The target is a helix-turn-helix transcriptional regulator from Fastidiosibacteraceae, possibly a single domain of it.

Target sequence: MSISKNKLSAAQAISEITGHLYFGDMVKSLRMCDNISQAEMARSIGISRQYLCNIESGERKADVELALKFAEYLKHPKEFFISRLLEDQLYTAGLDYTITLKAS

The binder is an antibody Fv, starting as: VH: EVKLVESGGDLVKPGGSLKLSCAASGFTFSNYDMSWVRQTPDKRLEWVATISRSGKNTYYPDSVKGRFTISRDNAKNTLYLQIDSLKSEDTAIYFCARDDDDGGMDYWGQGTSVTVSS VL: DIVMTQSPATLSVTPGDRVSLSCRASQTIGKMLHWYQQKSHESPRLLIKFAKTLESGIPSRFSGSGSGSDFTLSINSVEPEDVGVYYCQNDNGATLTFGGGTKLEIK

The predicted pose of the binder on its target:
């Protein structure tokens, strides 16, 4: 399943500067492309606005469970969200790998 | 120029009902969550309702839940607040406010006065 | 709900004074705190968002500090036009709550 190019355009611009798509920036861009406020998303998935804000800014890292909730809420493939989460964690640790998830 | 104009405030009896309106102009209304905040005679501010920009989700404090209904008509650029089972403690100036995703309620209307007395 | 407590209730000052207004949350709210000014016979006006970020068009003599549960609004040099009531507002939950306000007046 593909992500709309328009939904990722702001995150892609950041990626072109840094060479990496940060998970928080991707989440923010997809939310904003769907015209969803940060407050609305936080309420809908059951987290505080502070928590979502910190995820989007990169000050806090999402876990797999939260990433799955984001994928469901924003209506994107789980595999895409999880691969971006893992790639971001590796990139932050200084490792530039591509992760592809295959359903078993 | 962002402009919010409330109307519909009145003097009403306890147990009555009232519908407030807020006409919005100068911005794309459907891009913003909207709120109602009231100011009681003692000058305290109390949030009473928020509605998402799509109109799909609404939020209320426990103090008004079940009696207040926020709604919006994005085609008419208008926000509404239906107030049922009015109580004396609902006496206040009711403000329409625009929620900014980047923080706070950045524009407020002039308010409309609701007085509940027997 | 998160209770927001402002102190002092009233602050009487002379123009040019440096003042600080306190706002305390009953539990941690991170930086999810906004400040508003309400002048007599006017609607509230957003001054500071996310504890520290000055809203566009607000004079630089206003500043905000704090995080967690203790927040301060400072006015570096008070001007007569700053007379009014200042409210803090919690934005970290399903419900939004305001402090009781601090009235700033000129002696």
């Amino acid at each position: 399943m593909s992500i709309s190019k328009n939904k990722l355009s702001a995150a892609q611009a950041i990626s072109e500067i840094t060479g990496h798509l940060y998970f928080g920036d991707m989440v923010k861009s997809l939310r904003m492309c769907d015209n969803i406020s940060q407050a609305e998303m936080a309420r809908s998935i059951g987290i505080s606005r502070q928590y979502l804000c910190n995820i989007e800014s990169g000050e806090r890292k999402a876990d797999v469970e939260l990433a799955l909730k984001f994928a469901e809420y924003l209506k994107h493939p789980k595999e895409f969200f999880i691969s971006r989460l893992l790639e971001d964690q590796l990139y932050t640790a200084g490792l530039d790998y591509t992760i592809t998830l295959k359903a078993s | 120029e962002v402009k919010l104009v409330e109307s519909g405030g009145d003097l009403v009896k306890p147990g009555g009902s009232l519908k407030l309106s807020c006409a919005a102009s100068g911005f794309t209304f459907s891009n913003y969550d909207m709120s109602w905040v009231r100011q009681t005679p003692d000058k305290r501010l109390e949030w009473v309702a928020t509605i998402s920009r799509s109109g799909k989700n609404t939020y209320y404090p426990d103090s008004v839940k079940g009696r207040f209904t926020i709604s919006r008509d994005n085609a008419k650029n208008t926000l509404y607040l239906q107030i049922d089972s009015l109580k004396s403690e609902d006496t206040a100036i009711y403000f329409c406010a625009r929620d900014d995703d980047d923080g706070g309620m950045d524009y407020w209307g002039q308010g409309t006065s609701v007085t509940v007395s027997s | 709900d998160i209770v927001m407590t402002q102190s002092p209730a009233t602050l009487s000052v002379t123009p040019g004074d440096r003042v600080s207004l306190s706002c305390r949350a009953s539990q941690t709210i991170g930086k999810m705190l906004h400040w508003y000014q309400q002048k007599s016979h006017e609607s509230p006006r957003l001054l500071i968002k996310f504890a520290k970020t000055l809203e566009s068009g607000i004079p630089s003599r206003f500043s905000g500090s704090g995080s967690g549960s203790d927040f301060t609004l400072s006015i570096n040099s008070v001007e007569p036009e700053d007379v009014g009531v200042y409210y803090c507002q919690n934005d970290n939950g399903a419900t939004l709550t305001f402090g009781g306000g601090t009235k700033l007046e000129i002696k």

The site spans helical residues, including E40, R43, R49, Q50 and C53, and loop residues such as N35 and S37. Binder residues are marked heavy or light, and unmarked residues are the target's. Numbering runs sequentially along each chain.

All structures here are computed rather than measured, as is every judgment that a mutation strengthens, weakens or preserves binding. Each design is made from, and compared with, the best so far, called the working design.

## Design 1

Problem: Heavy D33 in CDR-H1 hydrogen-bonds to S37, and light G93 in CDR-L3 grazes R43. Is heavy D33N/light G93S an upgrade?

Solution: No, it is predicted to be a large downgrade and is discarded. No reliable binding arrangement emerges. S37 may prefer a charged acceptor, or CDR-L3 may need glycine's flexibility.

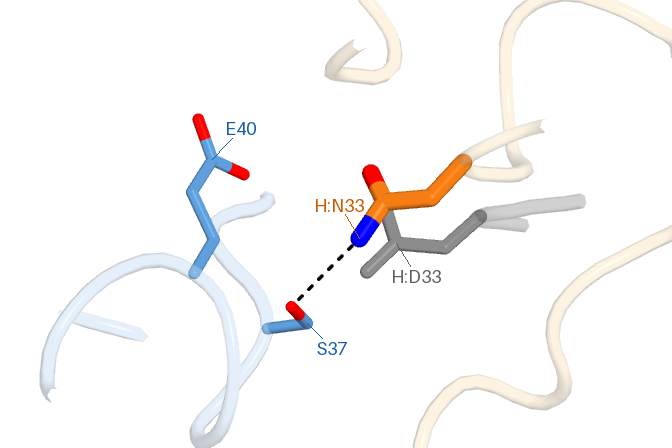
Heavy D33N beside S37 and E40, with the old side chain gray, the new one orange and target residues blue. Only one of the repeated predictions is pictured each time, with dashes for its possible hydrogen bonds; the discussion ignores those that don't recur across predictions.

## Design 2

Problem: Light T28 in CDR-L1 has no stable target contact. How does light T28D look for binding?

Solution: Unremarkable, with predicted binding about the same. Aspartate finds no lasting partner either, which probably explains the indifference. The starting design stays.

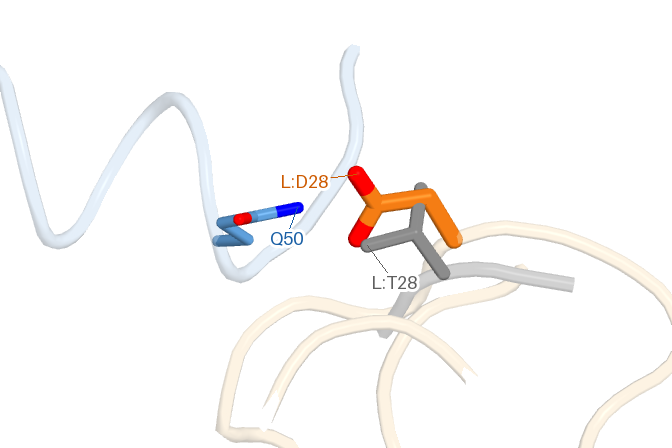
Light T28D with Q50.

## Design 3

Problem: Heavy R53 in CDR-H2 hydrogen-bonds to N35 and rests against N35 and S37. Heavy D101 in CDR-H3 forms a salt bridge with R31, touches S37, and makes backbone-mediated hydrogen bonds with Q38 and R49. Would switching to heavy R53Y/D101S improve the binder?

Solution: No, this is a major predicted setback and is dropped. The complex becomes uncertain, plausibly because two well-connected charged side chains disappear together.

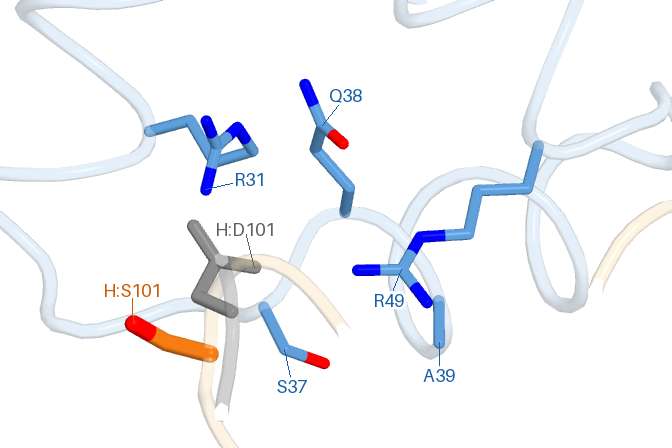
Heavy D101S with R31, S37, Q38 and R49.

## Design 4

Problem: Heavy S52 in CDR-H2 only brushes E40, while light M32 in CDR-L1 lies against R49, Q50 and C53. Would heavy S52N/light M32F disrupt binding?

Solution: No, it enhances predicted binding and becomes the working design. Heavy N52 presses against E40 and hydrogen-bonds to it, while light F32 keeps methionine's partners. Elsewhere, hydrogen bonds form between heavy Y59 and S44 and between the backbones of light N92 and R49, while heavy N31 loses its bond to N35. Asparagine's longer reach, the ring's broad surface or both may help.

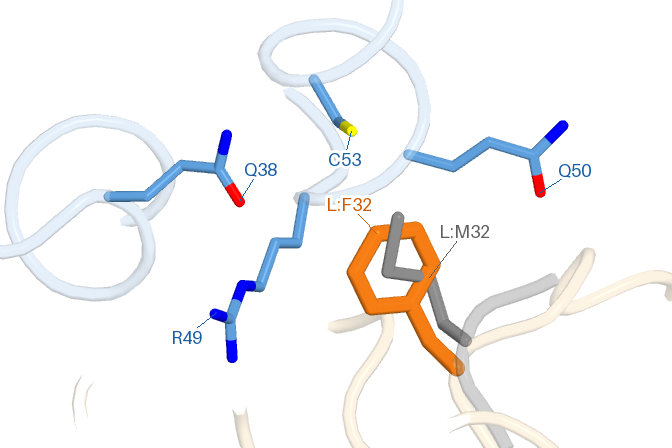
Light M32F with Q38, R49, Q50 and C53.

## Design 5

Problem: Heavy Y59 in CDR-H2 leans on E40 and R43 and hydrogen-bonds to S44. Light D91 in CDR-L3 forms a salt bridge with R49. Does heavy Y59S/light D91I make the antibody bind better?

Solution: No, it is predicted to bind far worse and is set aside. Its placement is unreliable. Losing the ring, the charge pair or both could be responsible.

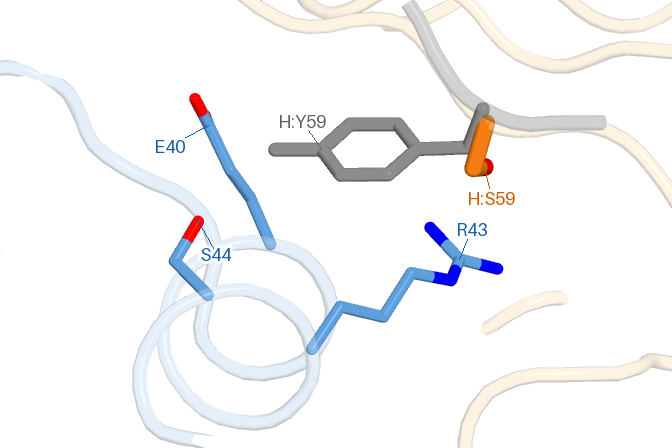
Heavy Y59S, overlaid on the earlier pose, with E40, R43 and S44.

## Design 6

Problem: Light F32 covers R49, Q50 and C53, and the backbone of light A94 in CDR-L3 hydrogen-bonds to R43. Does light F32M/A94S do anything to binding?

Solution: Not really; the prediction is neutral, so the working design stands. Methionine covers the same patch, suggesting that either nonpolar side chain serves. Light S94 hardly reaches R43, and the bonds from heavy Y59 to S44 and light N92 to R49 vanish. The contacts do not explain why this costs so little.

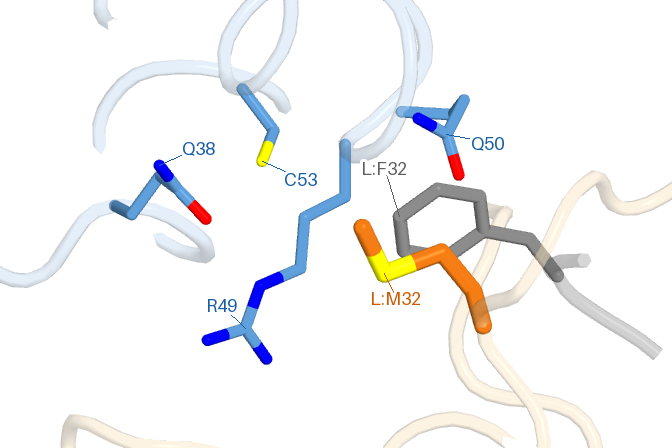
Light F32M with Q38, R49, Q50 and C53.

## Design 7

Problem: Light A94 holds R43 through a backbone hydrogen bond. Is light A94F an upgrade?

Solution: Yes, it is a predicted upgrade and is carried forward. Light F94 keeps the bond and adds packing against R43. The gain probably comes from the ring, which offers arginine's long side chain much more surface than a methyl group does.

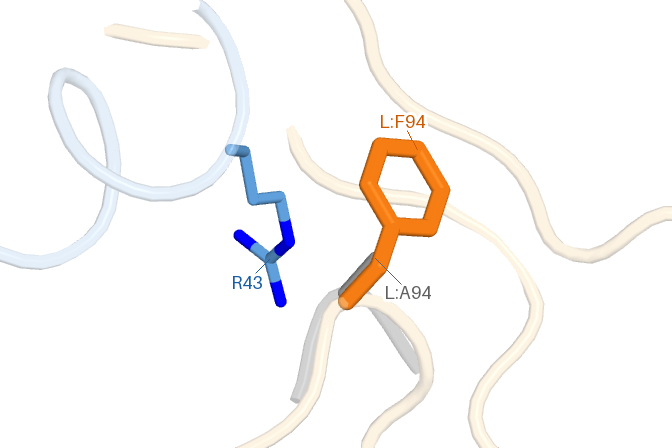
Light A94F with R43.

## Design 8

Problem: Light F32 sits against R49, Q50 and C53, while light N92 in CDR-L3 hydrogen-bonds to the backbones of R49 and Q50. How does light F32L/N92D look for binding?

Solution: Poor; predicted binding deteriorates sharply, and neither mutation is kept. No trustworthy complex emerges. Branched leucine may fit badly, or aspartate may fail because its side chain cannot donate a hydrogen bond.

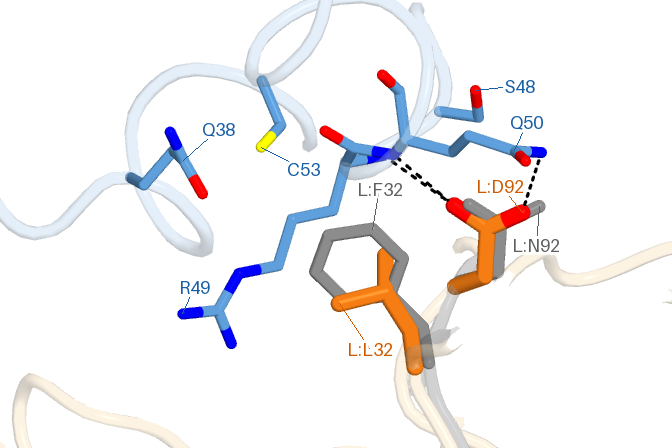
Light F32L/N92D with R49, Q50 and C53.

## Design 9

Problem: The backbone of light G30 in CDR-L1 hydrogen-bonds to Q50, and light D91 pairs with R49. Would adopting light G30Y/D91S improve the binder?

Solution: No, the computed result is a severe setback, so the working design remains. The binding geometry is unresolved. Serine cannot replace the salt bridge, and tyrosine may crowd or reshape the loop.

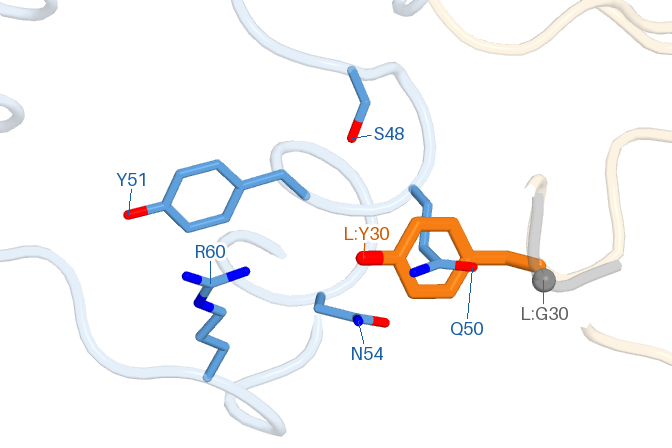
Light G30Y, overlaid on the earlier pose, with Q50, Y51 and N54.

## Design 10

Problem: Heavy K56 in CDR-H2 makes no persistent target contact. Would heavy K56S disrupt binding?

Solution: No, modelled binding looks undisturbed. Serine also stays unengaged, so this position probably contributes little despite lying in a binding loop. The mutation is not retained.

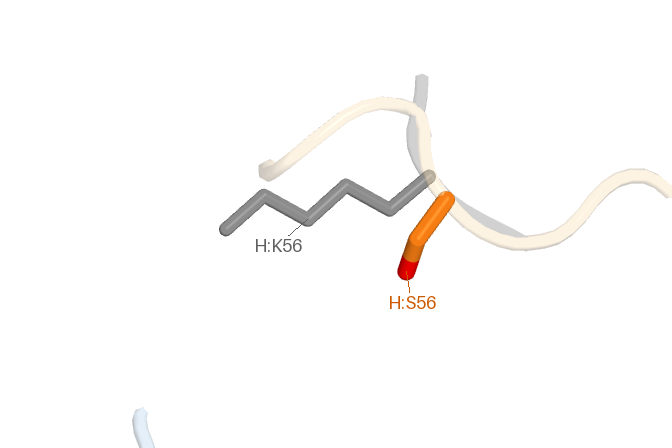
Heavy K56S, with no target residue near enough to draw.

## Design 11

Problem: Heavy N52 touches and hydrogen-bonds to E40, while light K31 in CDR-L1 skims Q50 and C53. Does heavy N52P/light K31R make the antibody bind better?

Solution: No, predicted binding stays about the same, and the working design is unchanged. Light R31 remains peripheral. Proline still contacts E40, but the hydrogen bonds to it from heavy positions 52 and 57 are gone. Packing may therefore matter more here than those bonds.

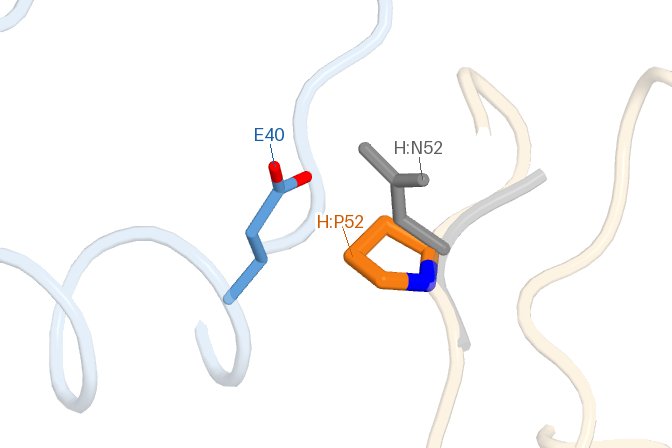
Heavy N52P with E40.

## Design 12

Problem: Heavy R53 lies against and hydrogen-bonds to N35, and light D91 balances the charge of R49. Does heavy R53S/light D91W affect binding at all?

Solution: Yes, it greatly weakens predicted binding and is rejected. The antibody has no dependable placement. Serine may fall short of N35, while tryptophan puts uncharged bulk where the salt bridge was.

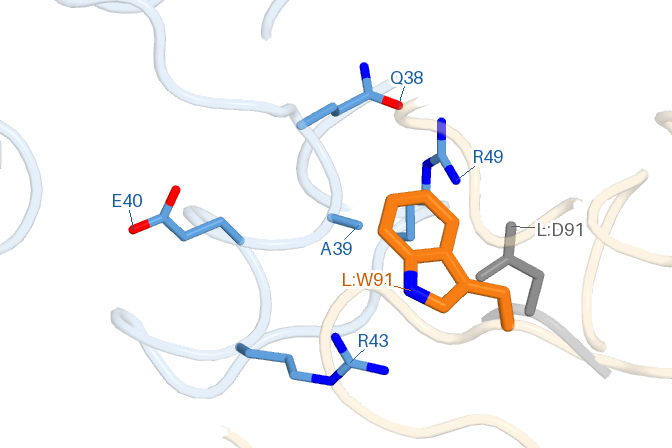
Light D91W, overlaid on the earlier pose, with Q38, E40, R43 and R49.

## Design 13

Problem: Heavy D101 now contributes a backbone hydrogen bond to R49, and light F32 spans R49, Q50 and C53. Is heavy D101T/light F32D an upgrade?

Solution: No, it is a steep predicted downgrade and is left behind. New contacts cannot be assigned reliably. Small, charged aspartate probably replaces the ring's packing poorly, though threonine could also distort CDR-H3.

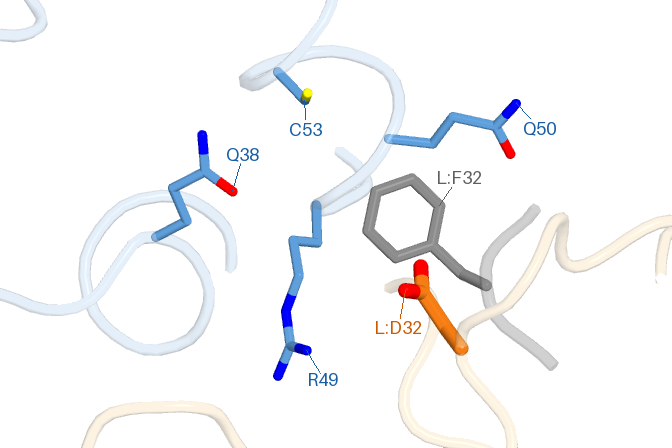
Light F32D with Q38, R49, Q50 and C53.

## Design 14

Problem: Heavy R53 engages N35 and light F94 engages R43, each through packing and a hydrogen bond. How does heavy R53Q/light F94D look for binding?

Solution: Poor; computed binding falls steeply, and the pair is dropped. No convincing arrangement is found. Glutamine lacks arginine's reach and charge, and aspartate removes the aromatic surface, so either could be responsible.

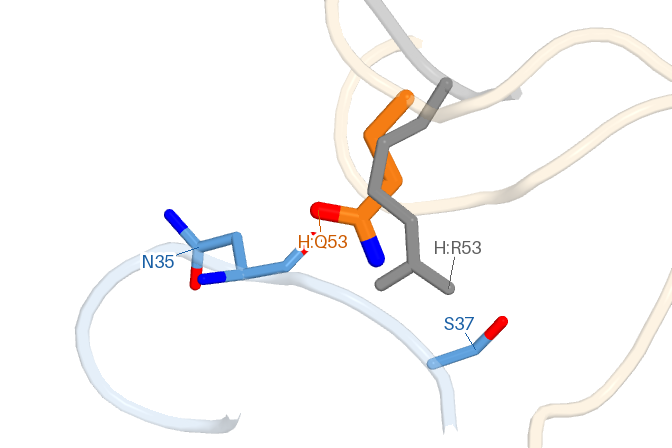
Heavy R53Q with N35 and S37.

## Design 15

Problem: Heavy Y59 rests on E40 and R43 and hydrogen-bonds to S44, while light T28 now just reaches Q50. Would switching to heavy Y59F/light T28D improve the binder?

Solution: Yes, it is a predicted improvement and becomes the working design. Heavy F59 keeps the packing without the S44 bond, and light D28 stays marginal. Light T28D alone is neutral in the starting design, which points tentatively to heavy Y59F. The contacts show no clear gain, but a ring without a hydroxyl may be easier to bury.

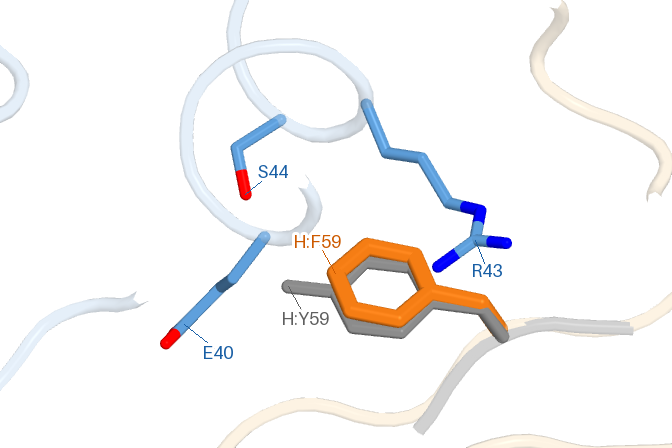
Heavy Y59F with E40, R43 and S44.

## Design 16

Problem: Light F32 contacts R49, Q50 and C53, while light L96 in CDR-L3 scarcely meets R43. Would light F32Y/L96Y disrupt binding?

Solution: Yes, predicted binding is badly disrupted, and neither mutation is kept. Light Y96 settles against R43, but light Y32 loses C53 while retaining R49 and Q50. The added hydroxyl may suit that patch poorly, or the larger light Y96 may strain the interface.

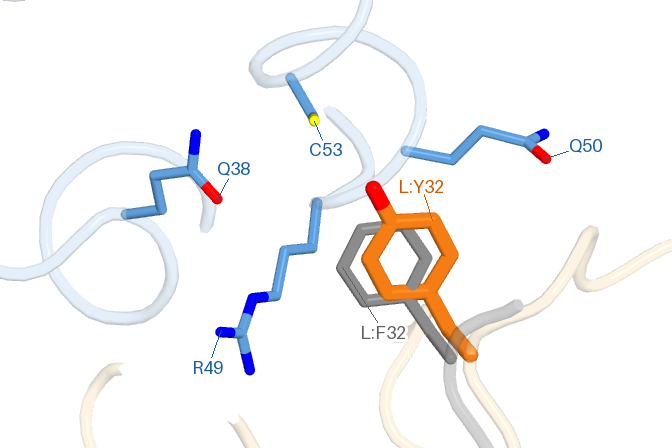
Light F32Y with Q38, R49, Q50 and C53.

## What the predictions favor

The best overall is design 15, which carries heavy S52N/Y59F and light T28D/M32F/A94F. It is predicted to bind far better than the start, with a confidently modelled interface.

Final sequence: VH: EVKLVESGGDLVKPGGSLKLSCAASGFTFSNYDMSWVRQTPDKRLEWVATINRSGKNTFYPDSVKGRFTISRDNAKNTLYLQIDSLKSEDTAIYFCARDDDDGGMDYWGQGTSVTVSS VL: DIVMTQSPATLSVTPGDRVSLSCRASQDIGKFLHWYQQKSHESPRLLIKFAKTLESGIPSRFSGSGSGSDFTLSINSVEPEDVGVYYCQNDNGFTLTFGGGTKLEIK

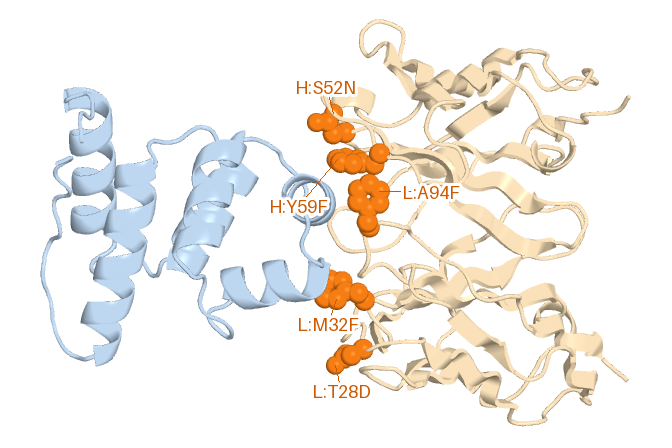
The final complex, with the target pale blue, the binder pale orange and side chains that differ from the start as orange spheres.

The predictions favor a binder built around the target's R49 and R43. R49 takes a salt bridge from light D91, backbone hydrogen bonds from heavy D101 and light N92, and packing from light F32 and light F50. R43 is met by phenylalanines at light 94 and heavy 59, with the clearest evidence for light 94. Light 32 appears to suit phenylalanine or methionine.

Polar groups complete the interface: heavy D33 bonds to S37, heavy R53 to N35, and heavy N52 and heavy N57 to E40, although proline appears tolerated at heavy 52. Changes at light 28, light 31 and heavy 56 seem to matter little.

The predictions discourage replacing light D91, heavy R53 or heavy D101, since every design that does so fares far worse. They also caution against leucine, aspartate or tyrosine at light 32. These warnings all come from paired mutations, so individual blame is uncertain. The favored approach is to preserve the charged and polar contacts and add nonpolar aromatic surface against the target's arginines where there is room.